A helical minibinder for the chaperone modulatory protein CbpM

A tyrosine stood out on the surface of the target, the chaperone modulatory protein CbpM. Set where a helix gave way to a loop, it offered a ring to pack against and polar groups for hydrogen bonding. Beyond it ran a helix rich in leucine and valine, with aspartate near one end and arginines toward the other.

The target sequence was: MTQVFTLTETVSQITRLTEIRLSAYIEAEAVTPAQSESGPLFDRADLARLDLLCELDDLYDLGPDGLAVLISVLDQLHSARADRQALLDAISTEPPEVRARIAAALIAGDGEPEGET

The starting binder, of 93 residues, was: SSKKDLKKILKFAYKIMKKGKKGIKEKEKKKIKELVKKYFGDEEKYINMSDKELDKLEEKYYKELLKTDDPDEKLRLLIKIVLLVLLKIAKNN

Computed backbone of the complex, before any changes:
């Protein structure tokens, strides 16, 4: 049971967040919400990340370039690893042709370890 | 100030990360090592770490970053994390 939040709910939950800031974070891939017919959906981990990013941006006045670097570093450490594991778990139940297509996309982003177990 | 240091390091990191696999100049590698020595107090220990060891250290600092409420400690941890990422890039180029 995962609680999800719409864009409007997410902005209302985080005092320092605006729709403009949220759009910038999505474009930079600092947060990767699930997509739905009613727009992006955010989980609690997304909200925690957004709260941190807003705090750091406010405290240090990083600007777009500084924030982009920070987001890239954070992605290397956490959300990319977590997202990769969730994808691998979901992939394990898919048909072979779907798995092959997804694996090709993940290889471009360093998906699965080569060969050794 | 430490805020100025973060901004300078992030500008520098941006340049390094934009170059990606094109390779880093020797003066940039030297600057990374100087910054590691400045903020960690030791250069050789970290240069000799494997990528896996550096990843674990980065993860440790990130977990501390999430737990601390002190803005100065957050800033110090952010600088350290960025420098470890840069060091990993410098070692592999």

All structures and binding effects here were computed, not measured.

At the outset, the binder's first and fifth helices gathered around that tyrosine, target Tyr60, while its fourth lay against target Leu74, Leu77 and His78. Each round made substitutions in the working design, the best binder up to that point.

Round 1 changed binder Tyr14 to Val, Glu28 to Asp and Leu75 to Ala. Tyr14, in the first helix, had rested on target Asp65 and Val69, and Leu75, in the fifth, on target Tyr60; Glu28 had no regular partner. Relative to the working design, the set was likely detrimental to binding, and it was dropped. The variant could not be placed reliably, perhaps because the shorter side chains covered less of the target.

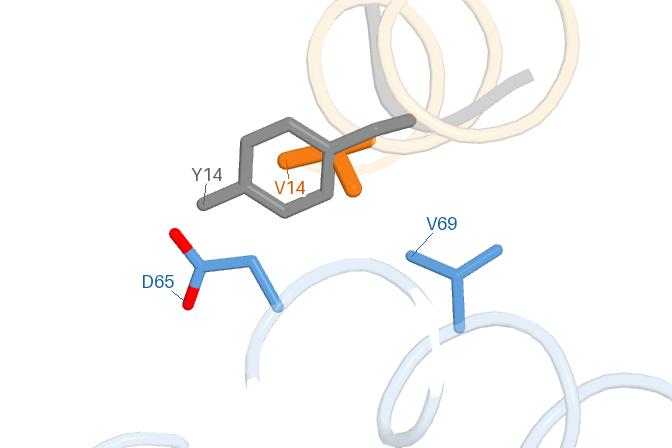
Binder Tyr14 to Val beside target Asp65 and Val69, with the old side chain gray, the new one orange and target residues blue. Dashes in these pictures mark polar contacts in a single prediction; a bond that most other predictions lack is treated as absent in the text.

Round 2 changed binder Ala13 to Gly and Asp55 to Asn. The alanine had grazed target Val69, while the aspartate made no lasting contact. The variant's predicted binding fell short of the working design's, and it was set aside. Its position was uncertain. Glycine may have loosened the first helix, although its effect was not isolated.

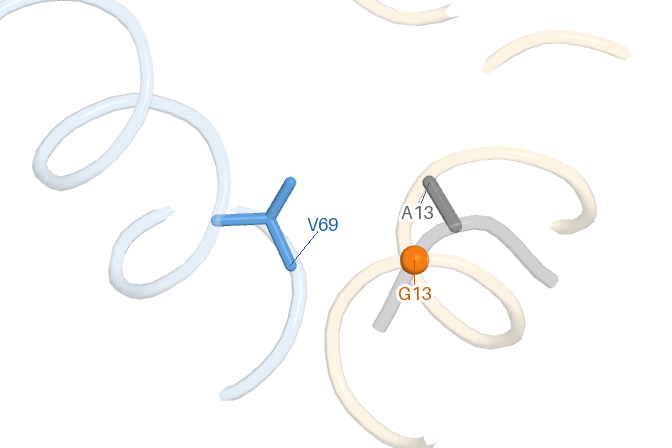
Binder Ala13 to Gly beside target Val69.

Round 3 changed binder Leu10 to Asn and Leu78 to Ile. Leu10 had lain on target Gly66 and Val69, and Leu78 on target Tyr60. Introduced into the binder, the pair lowered the predicted affinity and was not kept. No dependable complex emerged. Burying a polar amide on that nonpolar patch was a plausible cost.

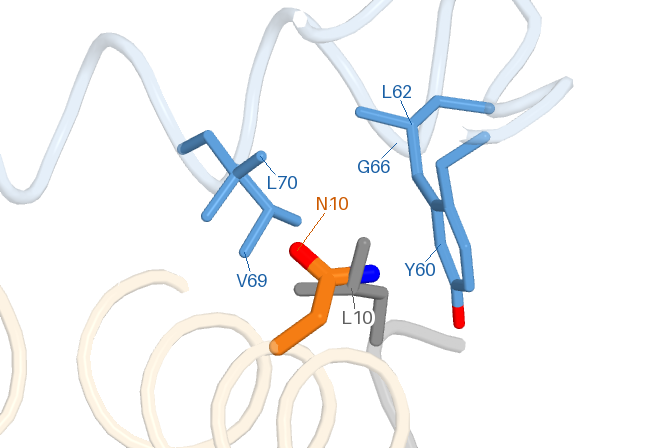
Binder Leu10 to Asn near target Leu62, Gly66, Val69 and Leu70.

Round 4 changed Glu64 to Lys and Leu65 to Tyr in the binder's fourth helix, where neither had steadily touched the target. The pair was likely beneficial for binding and entered the working design. Binder Tyr65 now reached target Leu74, while Lys64 stayed free. The binder also shifted: its Lys3 and Tyr14 gained hydrogen bonds to the backbone of target Tyr60 and Ala28, respectively, its Met17 met target Val69, and its Leu6 and Leu78 left target Tyr60. The larger ring may have encouraged this seating, though the charge reversal could have contributed.

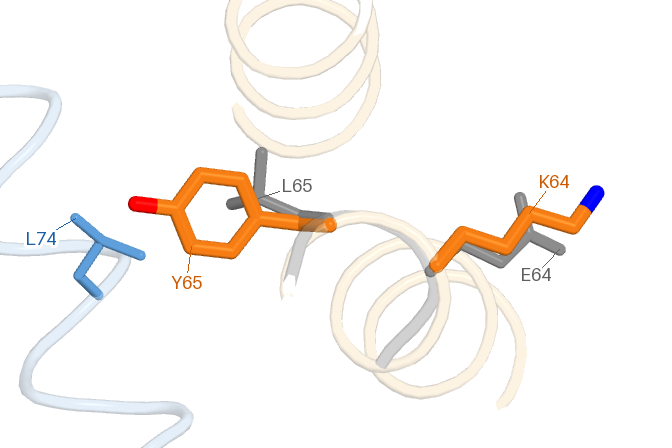
Binder Leu65 to Tyr and Glu64 to Lys, with target Leu74.

Round 5 changed Lys56 to His and Leu57 to Trp, earlier in the same binder helix and likewise without steady partners. In modelled binding the variant underperformed the working design, and it was discarded. It found no clear orientation, and the known contacts did not explain the decline.

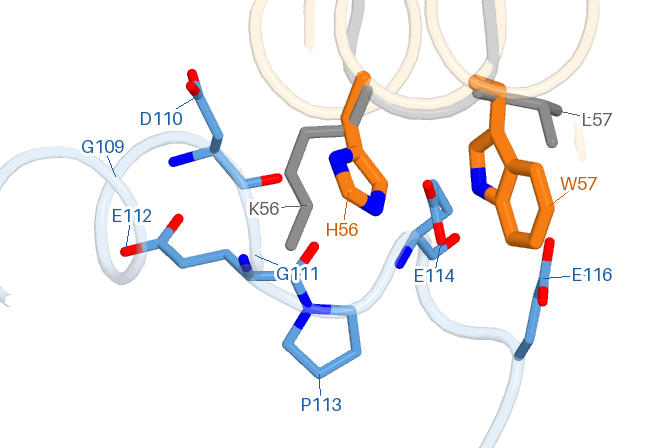
Binder Lys56 to His and Leu57 to Trp near target Asp110, Glu112 and Pro113.

Round 6 changed binder Lys7 to Met and Ile81 to Phe. The lysine had held target Asp61 by a salt bridge and a hydrogen bond to its backbone, and had touched target Leu62. The isoleucine had fitted against target Val73 and Leu77. Together the substitutions severely compromised the predicted affinity and were rejected. No reliable arrangement was found. Methionine could not replace the polar bonds, and phenylalanine may have crowded the target helix.

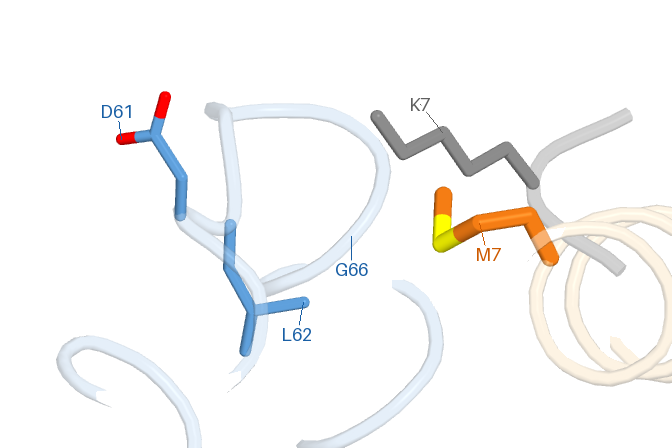
Binder Lys7 to Met beside target Asp61, Leu62 and Gly66.

Round 7 changed binder Tyr14 to Thr and Lys45 to Tyr. Tyr14 had covered target Ala28, Asp65, Ala68 and Val69 and bonded to the Ala28 backbone; Lys45, in the third helix, had no regular partner. The pair was likely very detrimental to binding, so the working design stood. The complex was poorly defined, and threonine, despite its hydroxyl, was probably too short to span that surface.

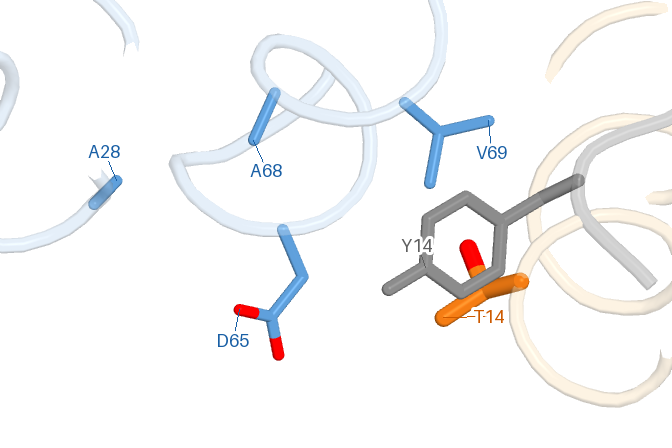
Binder Tyr14 to Thr among target Ala28, Asp65, Ala68 and Val69.

Round 8 changed binder Tyr62 to Lys and Leu75 to Val. From the fourth helix, Tyr62 had spread over target Leu74, Leu77, His78 and Arg81, while Leu75 met target Tyr60. The variant's predicted binding fell far below the working design's, and it was dropped. Its placement was unresolved. Lysine would have replaced a broad ring with a positive charge near target Arg81, and valine may have lacked reach.

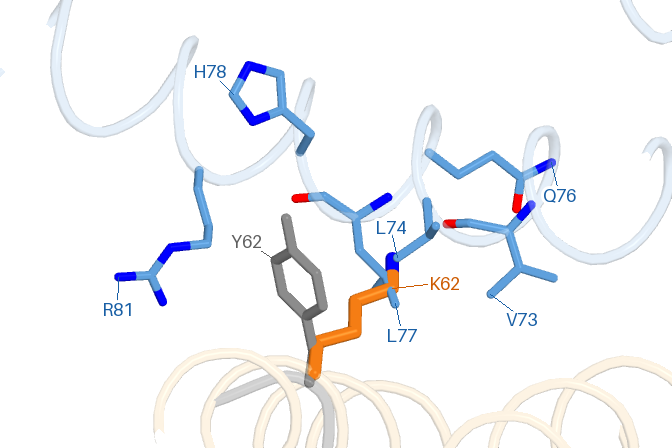
Binder Tyr62 to Lys near target Leu74, Leu77, His78 and Arg81.

Round 9 changed binder Tyr14 to Leu and Met17 to Gly. Both had touched target Val69, the tyrosine also bonding to target Ala28. The substitutions gave a much weaker computed affinity and were not retained. No trustworthy structure of the complex resulted. Leucine could not supply that hydrogen bond, and glycine probably cost both packing and helix stability.

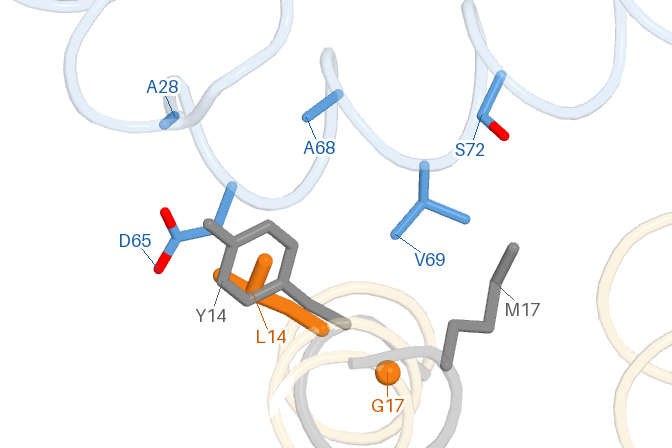
Binder Tyr14 to Leu and Met17 to Gly near target Ala28, Asp65, Val69 and Ser72.

Round 10 changed binder Leu10 to Tyr, Lys52 to Ile and Lys60 to Arg. The leucine had nestled among target Leu62, Gly66, Val69 and Leu70; the lysines, in the fourth helix, lacked steady contacts. The set was likely very harmful to binding and was discarded. The binder had no settled position. Read alongside round 3, this suggested a hollow suited to a medium nonpolar side chain, although neither round altered position 10 alone.

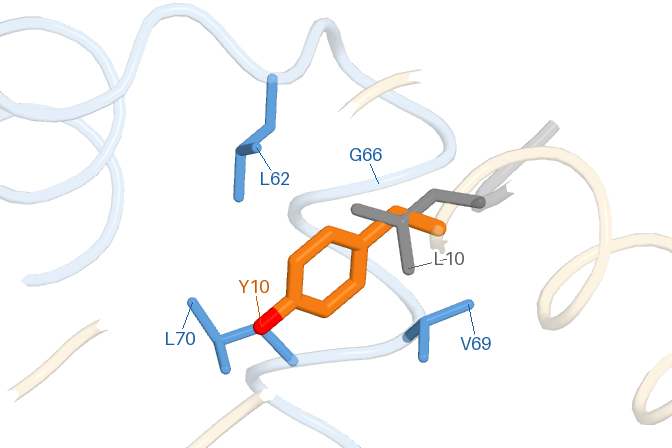
Binder Leu10 to Tyr among target Leu62, Gly66, Val69 and Leu70.

Round 11 combined binder Lys60 to Arg with Tyr65 to Phe. Only the tyrosine had consistently touched the target, at Leu74. The variant trailed the working design in predicted binding and was set aside. Its contacts could not be established. Since phenylalanine kept the ring, packing alone did not account for the loss.

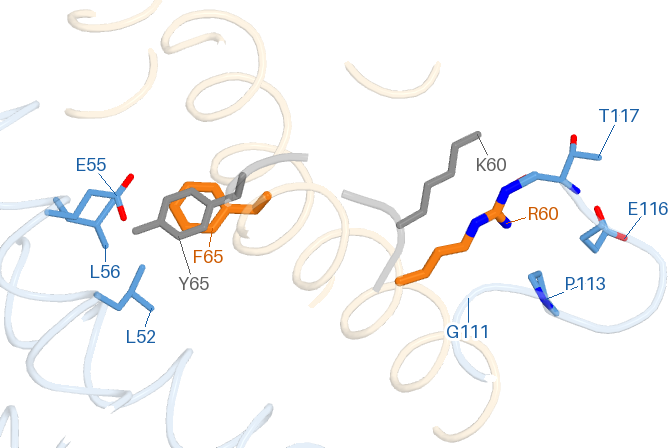
Binder Tyr65 to Phe and Lys60 to Arg, with target Leu52, Glu55, Leu56 and Pro113.

Round 12 paired binder Tyr65 to Phe with Lys52 to Leu, again altering the ring on target Leu74 and an unengaged lysine. Introduced together, these sharply reduced the expected affinity and were rejected. Once more the placement was unclear. The shared substitution hinted that the tyrosine hydroxyl mattered, but no hydrogen bond to the target explained why.

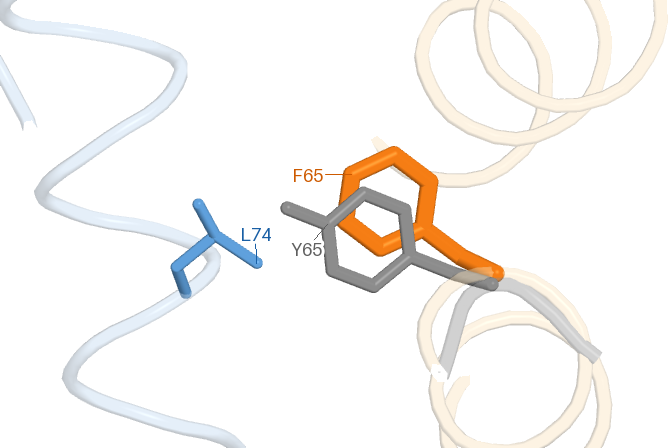
Binder Tyr65 to Phe beside target Leu74.

Round 13 changed binder Tyr62 to Ile and Leu75 to Val. The former had covered target Leu74, Leu77, His78 and Arg81, the latter target Tyr60. Relative to the working design, the pair was likely very damaging to binding, and it was dropped. No convincing complex appeared. Isoleucine, like lysine, may have been a poor substitute for a flat ring, but the valine common to both rounds could equally have been responsible.

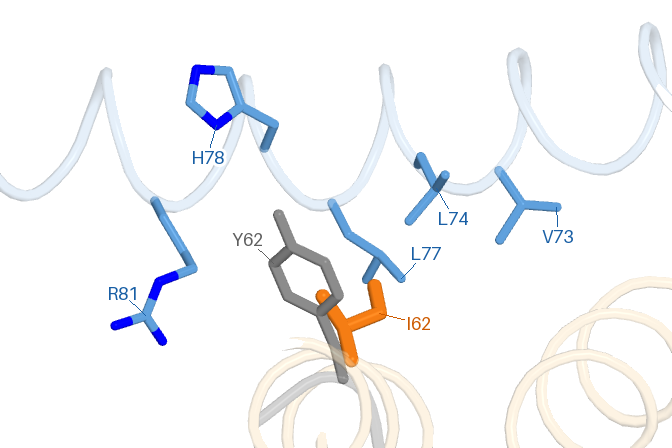
Binder Tyr62 to Ile near target Leu74, Leu77, His78 and Arg81.

Round 14 changed Lys74 to Arg and Leu78 to Asn in the binder's fifth helix. The lysine had only brushed target Tyr60, whereas the leucine had by now settled on target Leu70 and Leu74. The variant's modelled binding lagged far behind the working design's, and it was not kept. Its orientation was doubtful. A polar amide facing those leucines seemed the likelier cause.

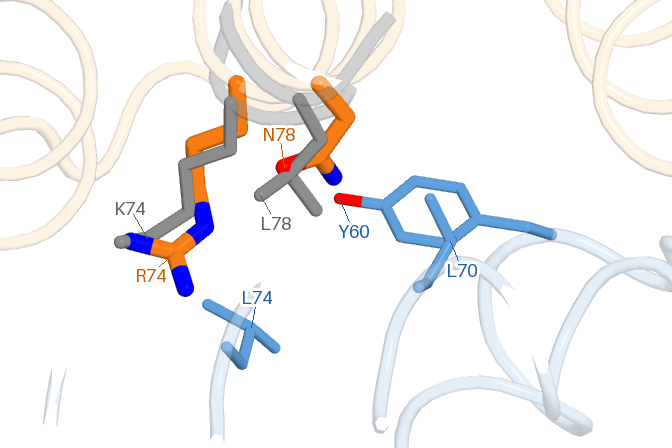
Binder Leu78 to Asn and Lys74 to Arg near target Tyr60, Leu70 and Leu74.

Round 15 changed binder Lys3 to Arg, Lys56 to Gly and Glu59 to Asp. Lys3 had leaned on target Tyr60 and bonded to its backbone, and Lys56 had no steady partner. Glu59 had formed salt bridges with target Arg81 and Arg84 while lying against the former. The substitutions gave a greatly improved predicted affinity, and all joined the working design. Binder Arg3 and Asp59 kept the polar bonds but not the packing, and binder Lys63 came against target Arg81. These modest changes did not explain so large a gain, and no single substitution could be credited.

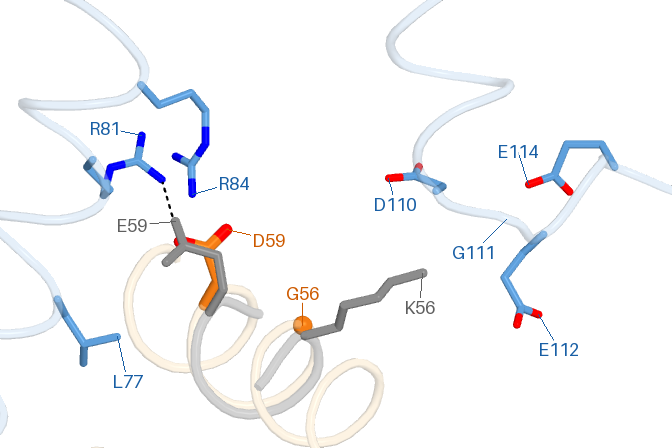
Binder Glu59 to Asp and Lys56 to Gly near target Arg81, Arg84 and Asp110.

Round 16 changed binder Asp59 to Met and Lys63 to Glu. The aspartate had paired with target Arg81 and Arg84, and the lysine had lain against the similarly charged Arg81. The pair was likely beneficial for binding relative to the working design and was carried forward. Binder Met59 settled on target Ala80 and Arg81, while Glu63 formed a salt bridge with target Arg84. The combination probably relieved repulsion and added nonpolar contact while keeping an acid near the arginines.

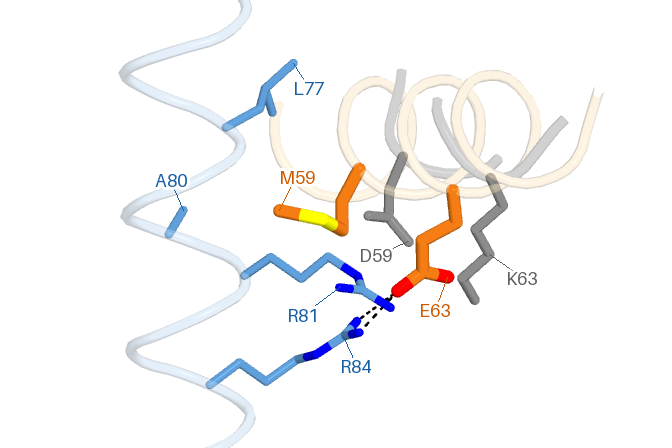
Binder Asp59 to Met and Lys63 to Glu near target Ala80, Arg81 and Arg84.

Round 17 changed binder Phe12 to Leu, Lys33 to Arg and Gly56 to Lys, none of which had held a lasting target contact. The variant's predicted binding underperformed the working design's, and it was discarded. Binder Lys56 gained a salt bridge with target Asp110, Lys7 a hydrogen bond to the backbone of target Asp61, and Leu6 a contact with target Leu62. However, binder Arg3 moved its hydrogen bond from target Tyr60 to Leu59, binder Ala13 left target Val69, and binder Tyr14 lost its bond to target Ala28. The disturbance along the first helix may have outweighed the additions.

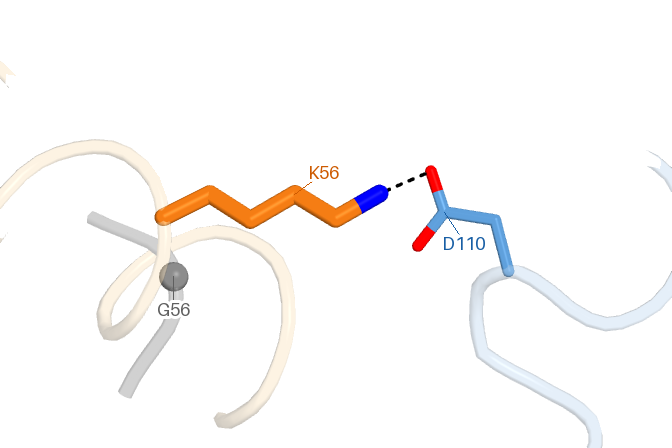
Binder Gly56 to Lys beside target Asp110.

The best design overall came from round 16. It carried Lys3 to Arg, Lys56 to Gly, Glu59 to Met, Lys63 to Glu, Glu64 to Lys and Leu65 to Tyr. Its interface was modelled with confidence, and its predicted binding was far better than the starting binder's.

Its sequence was: SSRKDLKKILKFAYKIMKKGKKGIKEKEKKKIKELVKKYFGDEEKYINMSDKELDGLEMKYYEKYLKTDDPDEKLRLLIKIVLLVLLKIAKNN

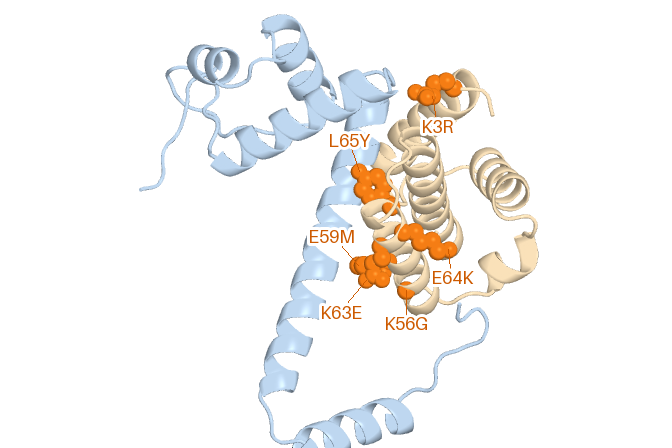
The whole final complex, with the target pale blue, the binder pale orange and side chains that differ from the start as orange spheres.

Because substitutions always came in groups, the preferences of single positions remained inferences. The predictions favored nonpolar cover along the target helix from Gly66 to Leu77, supplied by binder Leu10, Ala13, Met17, Leu78, Ile81 and Val82. Around this core they favored tyrosines at binder positions 14, 62 and 65, the first bonding to the backbone of target Ala28 and the others meeting target Leu74. At target Tyr60, the preferred binder offered Leu75 for packing and Arg3 as a hydrogen-bond donor. At target Arg81 and Arg84, it offered a flexible nonpolar chain at position 59 and an acid at 63.

The predictions disfavored variants that put polar residues at binder positions 10 or 78, bulky rings at 10 or 81, glycine at 13 or 17, or shorter side chains at 75, as well as those that replaced Lys7 or the interface tyrosines. They also favored preserving the fit of the binder's first helix over adding a salt bridge to the target's acidic tail.